# A nanobody against chloroplastic 30S ribosomal protein 3

A phenylalanine projects from a helix of the target, and side chains from the nanobody's CDR1 and CDR2 loops gather around it. The target is the chloroplastic 30S ribosomal protein 3 of Cyanidiaceae, or possibly one domain of it. Nothing here has been measured: the structures and binding outcomes are all computed predictions.

Target sequence: MKLKLKTVSSAHLLAIAVDQMLTATVFMPVTCYYFWPRTDAWNLLKTELESKVWIPISQRKQLLDEATHVINHWQNHAFLLVITGFLCYSS

Starting nanobody: QVQLQESGGGLVQAGGSLRLSCAASGSTDGILYMGWYRQAPGKQRELVAAINMNGNTKYANSVKGRFTISRDNAANTVYLQMNSLKPEDTAVYYCNVRQADDFFSSVDYWGQGTQVTVSS

A model of the two together, with the target as the first chain:
């Protein structure tokens, strides 16, 4: 069983879900999408993954660790891009 | 809608300190970052400091080492501690909040501004 993060982002929102990869091109949704910067997005994703008792604990931890990296990278990248873009435009 | 309440401005002698506060209220979920801008007479509004949800900060070069931005996440409040104030810091200081709207857009909210005057 292969579980993967599915991520879509812009300078404004980050969306994360977990899919099951059935084939190289066929995926089945495991979770809903959750959206940052919504305050409860992390806890909702974590709680939904924990409710899926069929997911091995080690794989759930790996997925949450990967999600943490994606979230932190996105927050810093979006922040730097907005600040740099604002400095390039006279306010 | 987000409403911003600023406080803490005033008149201070050079070398002194002030602490600005800005409390965000209303529909405050989805804030990307909060910060402070300033505008002196005859000049354009410029970034002073900003802080994101993760606690990362950005400062204008002219204030690094003298100003510190911080945030109380529970109260949606941002603070600007201004130390070693100089006459060139004299400006109206504006709180800014950027909130995500959708995948393609954000909305900026601005406070009413608070005057900071530094006398020599």
């Amino acid at each position: 069983m292969k579980l993967k993060l599915k991520t879509v982002s812009s300078a404004h929102l980050l969306a994360i879900a977990v899919d099951q990869m059935l084939t190289a091109t066929v995926f089945m949704p495991v979770t809903c999408y959750y959206f940052w910067p919504r305050t409860d997005a992390w806890n909702l994703l974590k709680t939904e993954l924990e409710s899926k008792v069929w997911i091995p604990i080690s794989q759930r931890k790996q997925l949450l660790d990967e999600a943490t990296h994606v979230i932190n990278h996105w927050q810093n990248h979006a922040f730097l891009l907005v600040i740099t873009g604002f400095l390039c435009y006279s306010s | 809608q987000v409403q911003l309440q600023e406080s803490g401005g005033g008149l201070v002698q050079a070398g002194g300190s002030l602490r600005l506060s800005c409390a965000a209220s209303g529909s405050t979920d989805g804030i990307l970052y909060m910060g402070w801008y300033r505008q002196a007479p005859g000049k354009q509004r410029e970034l002073v400091a900003a802080i994101n949800m993760n606690g990362n900060t950005k400062y204008a070069n002219s204030v690094k080492g003298r100003f510190t931005i911080s945030r109380d996440n529970a109260a949606n409040t941002v603070y600007l501690q201004m130390n070693s104030l100089k006459p060139e810091d004299t400006a109206v200081y504006y709180c800014n909040v950027r909130q995500a709207d959708d995948f393609f857009s954000s909305v900026d909210y601005w406070g009413q501004g608070t005057q900071v005057t530094v006398s020599s």

That phenylalanine is target Phe79, initially met by binder Tyr33, Ala50, Asn52, Asn56 and Lys58. Binder Leu32 and Ala100 lie against Pro37 in a target loop, while Phe103 of CDR3 rests on a short target strand and the loop that follows it. Each trial modifies the incumbent, the best design so far.

## Around the target's Pro37

Trial 1 puts leucine in place of Gly30 and phenylalanine in place of Leu32, both in CDR1, and predicted affinity decreases. Gly30 only grazes target Pro37 and Arg38, whereas Leu32 nestles among target His12, Pro37 and Trp74. The variant cannot be placed reliably, so crowding by either larger side chain is only an inference.

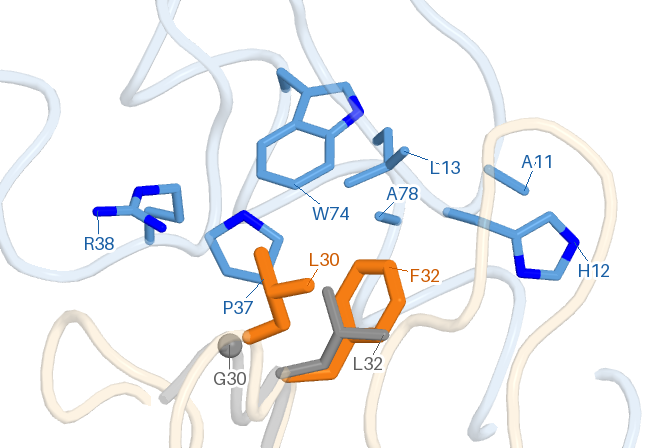
Phenylalanine for Leu32 and leucine for Gly30, with old side chains gray, new ones orange, and target residues including His12, Pro37 and Trp74 blue. Throughout, dashed lines are the polar contacts of just the one model drawn; only those that persist from model to model count as bonds in the text.

Trial 2, with proline in place of Asn52 in CDR2 and phenylalanine in place of Ala100 in CDR3, gives a far poorer predicted binder. In the incumbent, Asn52 leans on target Phe79 and Ala100 on target Pro37; the variant has no dependable binding geometry. Proline may distort its loop, or the ring may not fit where a methyl group does.

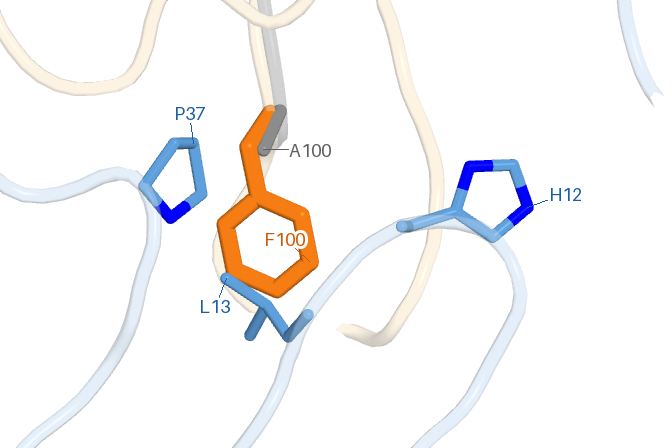
Phenylalanine for Ala100, laid onto the earlier pose beside target His12, Leu13 and Pro37.

In trial 3, methionine in place of Ala100 is the only substitution, and predicted affinity is much lower. Alanine's contact with target Pro37 gives way to an uncertain complex. Since even a flexible hydrophobic chain fares badly, the space here is probably tight.

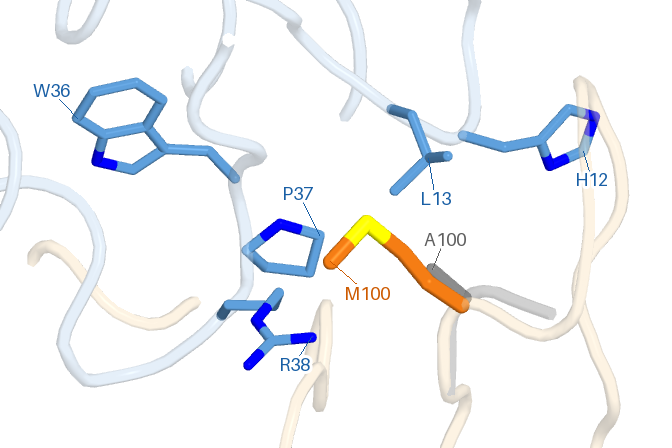
Methionine for Ala100, laid onto the earlier pose near target His12, Trp36 and Pro37.

## CDR3 and CDR1 along the target's strand and loops

Trial 4 puts serine in place of Asp102 in CDR3, leaving predicted affinity essentially unchanged. Either residue merely brushes target His12 and Leu13, so the charge seems dispensable. Binder Asp29 gains a salt bridge to target Arg38 without evident benefit, and the starting design stays the incumbent.

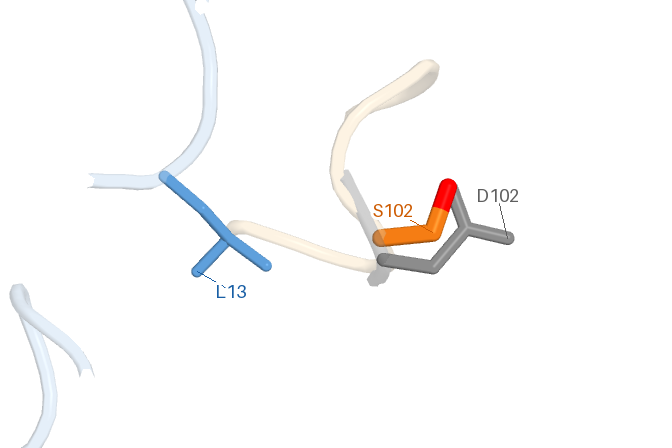
Serine for Asp102 beside target Leu13.

With serine in place of Gly30 and asparagine in place of Asp102 in trial 5, predicted affinity increases. Ser30 settles against target Pro37, which glycine scarcely reaches. Asn102 remains at the fringe of target His12 and Leu13, and binder Asp29 stops packing against target Arg38. A small side chain filling a small gap is a plausible explanation, although Ser30 is not tested alone. Both substitutions are carried forward.

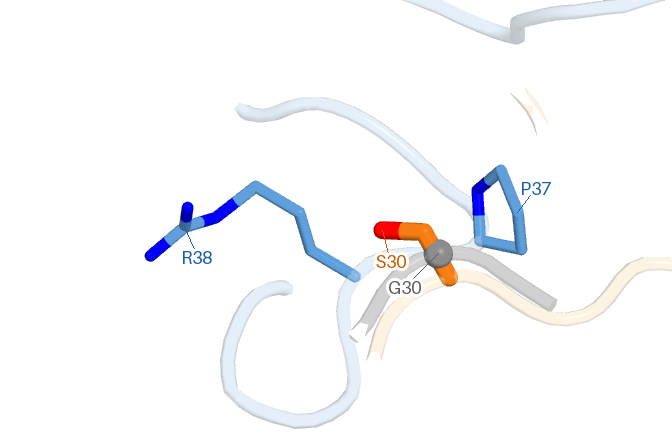
Serine for Gly30 beside target Pro37 and Arg38.

Trial 6 introduces leucine in place of Ser30 and tyrosine in place of Phe103, and the modelled interaction gets much weaker. In the incumbent, Ser30 meets target Pro37, while Phe103 covers target Val8, Ser9, Ser10 and Leu13 and hydrogen-bonds through its backbone to Ser10. No trustworthy complex emerges for the variant. Leucine may be too bulky, or tyrosine's hydroxyl may lack room or a partner.

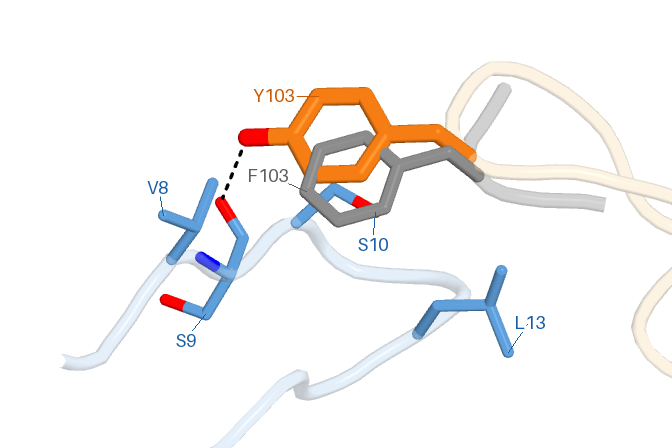
Tyrosine for Phe103 with target Val8, Ser9, Ser10 and Leu13.

Trial 7 has leucine in place of both Asn102 and Phe103, and is far less likely to bind, by the model. Its position on the target is unresolved. Asn102 has little contact to lose, so suspicion falls on removing the broad ring that lies across the target strand, though the effects are not separated.

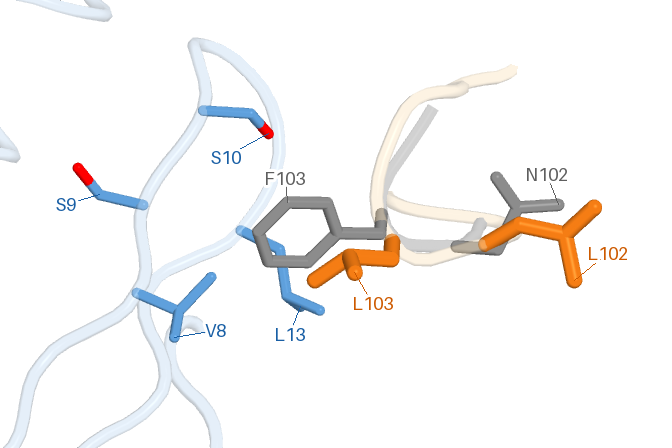
Leucines for Asn102 and Phe103 with target Val8, Ser9, Ser10 and Leu13.

## Between the target's helix and loops

Asparagine in place of both Tyr33 in CDR1 and Asp108 in CDR3 gives a better predicted binder in trial 8. Tyr33 contacts target Phe79 and Val82, while the smaller Asn33 keeps only Phe79. Asn108 skims target Ser90, where aspartate has no steady partner. Elsewhere, binder Asn52 gains a hydrogen bond to the backbone of target Gln75, and binder Ser106 packs against target His12. Less bulk may let the loops seat more closely, but losing the charge could also matter. Both substitutions join the incumbent.

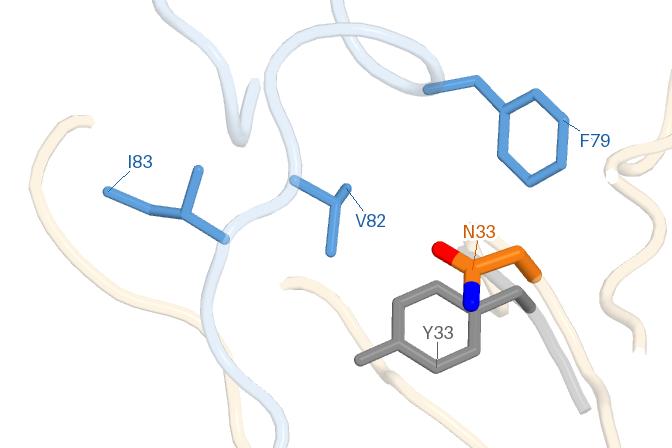
Asparagine for Tyr33 beside target Phe79, Val82 and Ile83.

Trial 9 places arginine in place of both Leu32 in CDR1 and Asn54 in CDR2, and predicted affinity decreases sharply. Leu32 sits among the rings of target His12, Pro37 and Trp74, and Asn54 against target Gln75; the arginines' contacts cannot be assigned. Burying a long, charged chain among those rings would probably be costly, although Arg54 may share the blame.

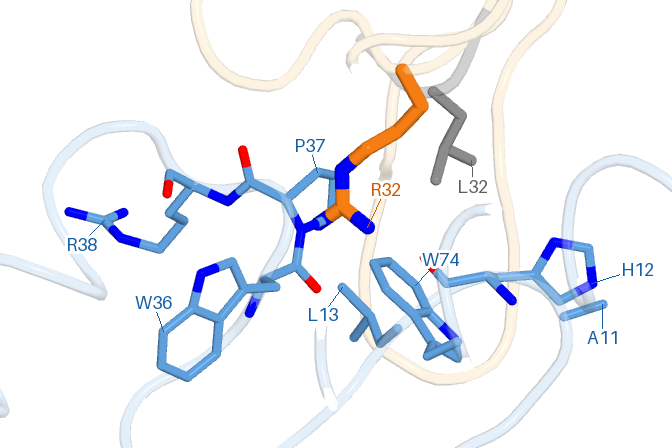
Arginine for Leu32, laid onto the earlier pose among target His12, Pro37 and Trp74.

With glutamate in place of Asp29 in CDR1, trial 10 has lower predicted affinity. Aspartate packs against target Thr39 and hydrogen-bonds to its side chain and backbone, whereas glutamate holds no lasting contact. The charge is identical, so the extra methylene presumably carries the carboxylate out of position.

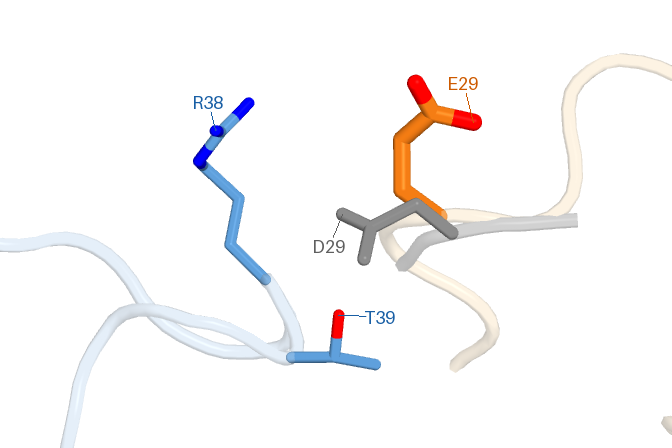
Glutamate for Asp29 beside target Arg38 and Thr39.

## CDR3 beside the target's His12

Trial 11 combines glycine in place of Ala100 with aspartate in place of Phe104, making a much poorer predicted binder. The incumbent's Ala100 touches target Pro37, and the backbone of Phe104 hydrogen-bonds to target His12. The variant finds no convincing orientation. Glycine removes a packing methyl and adds flexibility, while the ring of Phe104 may help shape CDR3, so either loss could be responsible.

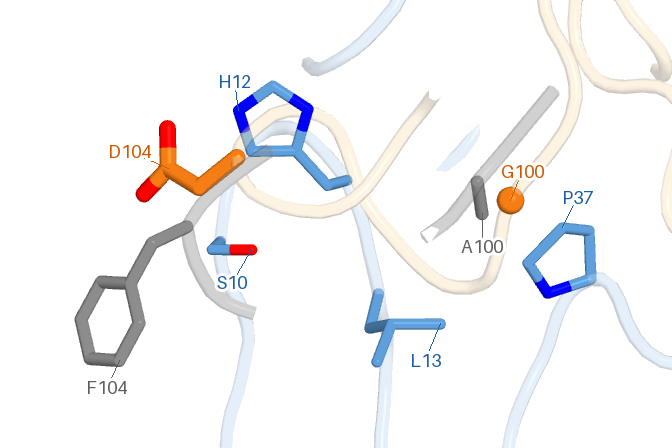
Glycine for Ala100 and aspartate for Phe104, laid onto the earlier pose with target Ser10, His12, Leu13 and Pro37.

In trial 12, valine in place of Ser105 makes the modelled interaction far weaker. Serine hardly touches target His12 and the variant's placement is uncertain, so contacts do not explain the result. Perhaps the branched side chain disturbs the loop between binder Phe104 and Ser106, which both hydrogen-bond to that histidine.

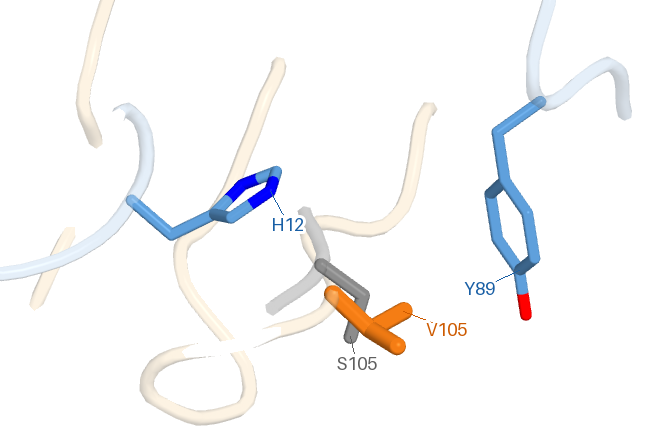
Valine for Ser105 with target His12 and Tyr89.

## CDR2 on the target's helix

Trial 13 puts leucine in place of Asn56, and predicted affinity is higher. The incumbent's asparagine packs only against target Phe79, while leucine spans target Asn76, Phe79 and Leu80. Binder Asn52 and Asn54 also gain hydrogen bonds to target Asn76. A hydrophobic side chain appears to suit this helical face and may steady its polar neighbours. Leu56 is kept.

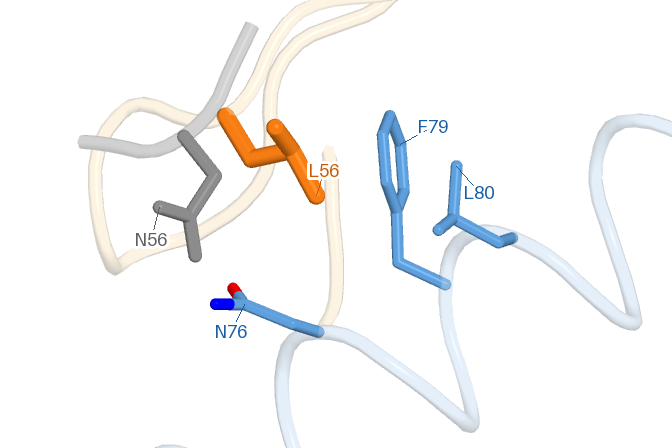
Leucine for Asn56 with target Asn76, Phe79 and Leu80.

Trial 14 has asparagine in place of Leu56 and leucine in place of Phe103, and predicted affinity decreases greatly. Asn56 touches target Phe79 and hydrogen-bonds to target Asn76, but loses target Leu80, and binder Asn52 and Asn54 lose their bonds to Asn76. Leu103 keeps phenylalanine's partners, and binder Arg98 gains a hydrogen bond to the backbone of target Ala11. The loss exceeds the preceding gain, suggesting that Leu103 fits less well than the ring despite touching the same residues.

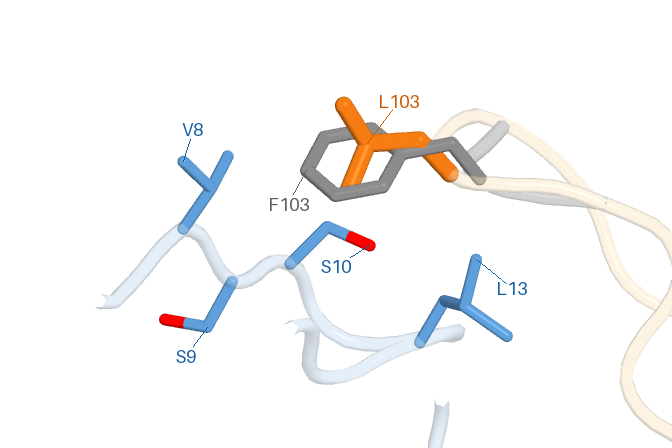
Leucine for Phe103 with target Val8, Ser9, Ser10 and Leu13.

Carrying valine in place of Ile51 and phenylalanine in place of Met53, the trial 15 variant is less likely to bind, by the model. Position 51 stays marginal to target Phe79, while Phe53 presses on target Gln75, which methionine only grazes. The added contact does not explain the decline; either substitution might unsettle CDR2 itself.

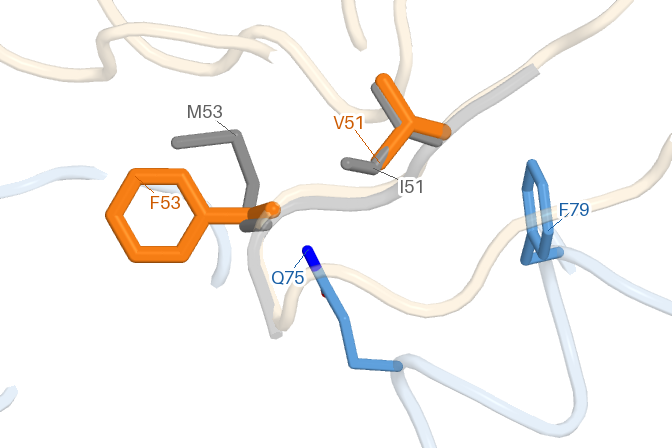
Phenylalanine for Met53 and valine for Ile51 with target Gln75 and Phe79.

## Beside the target's Leu13 and Thr39

In trial 16, with tyrosine in place of Asn102, the modelled interaction gets weaker. Asparagine lightly touches target His12 and Leu13, and tyrosine only His12. The ring finds no new packing, and this CDR3 position seems better suited to small polar residues.

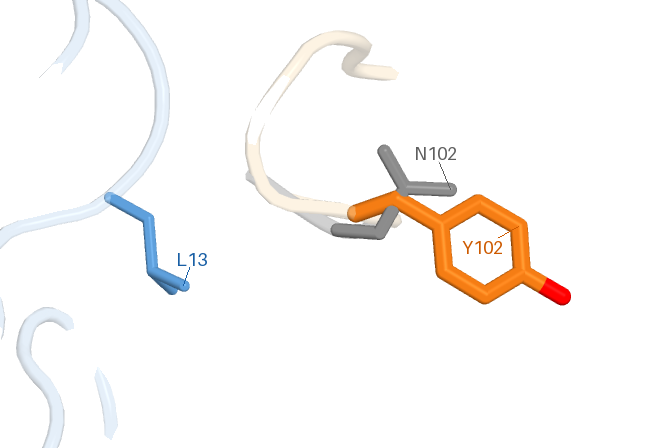
Tyrosine for Asn102 beside target Leu13.

Trial 17, with asparagine in place of Asp29, yields a poorer predicted binder. Asn29 keeps the hydrogen bond to the backbone of target Thr39 but loses the side-chain bond and the packing. Taken with the glutamate result, this suggests that both aspartate's length and its carboxylate matter.

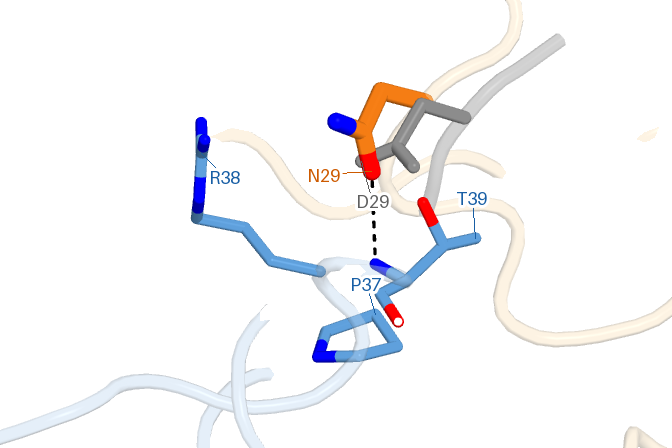
Asparagine for Asp29 with target Pro37, Arg38 and Thr39.

## The whole interface

The best design comes from trial 13 and carries Ser30, Asn33, Leu56, Asn102 and Asn108. Its predicted affinity is far higher than the starting nanobody's, and its interface is modelled with confidence.

Final nanobody: QVQLQESGGGLVQAGGSLRLSCAASGSTDSILNMGWYRQAPGKQRELVAAINMNGLTKYANSVKGRFTISRDNAANTVYLQMNSLKPEDTAVYYCNVRQADNFFSSVNYWGQGTQVTVSS

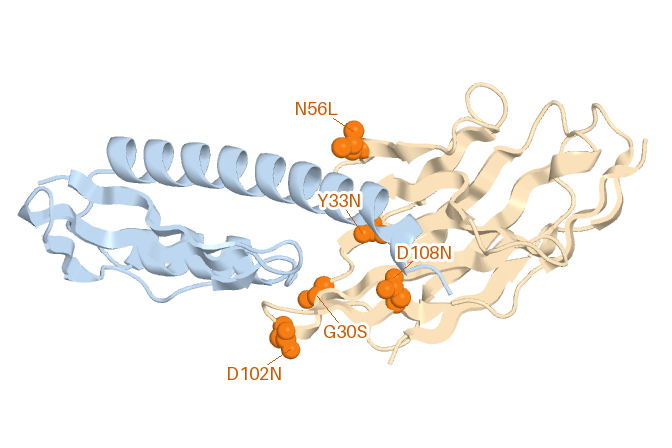
The final complex, with the target pale blue, the binder pale orange and side chains that differ from the start as orange spheres.

On the target helix around Phe79, the predictions favor hydrophobic leucine at binder position 56, with Asn52 and Asn54 supplying hydrogen bonds and Ala50 and Lys58 packing alongside. Asn33 and Asn108 are supported only as a pair. Around target Pro37, the favored binder has a small Ser30, an aliphatic Leu32 and a compact Ala100, with Asp29 reaching target Thr39. Along the target's strand and His12 loop, it keeps aromatic Phe103, a small polar residue at 102, and the stretch of Phe104, Ser105 and Ser106.

The predictions argue against enlarging Ala100, lengthening or neutralizing Asp29, and placing valine at 105 or tyrosine at 102. Leucine at 30 and replacements for Leu32 or Phe103 also look unfavorable, though that evidence comes from combined substitutions.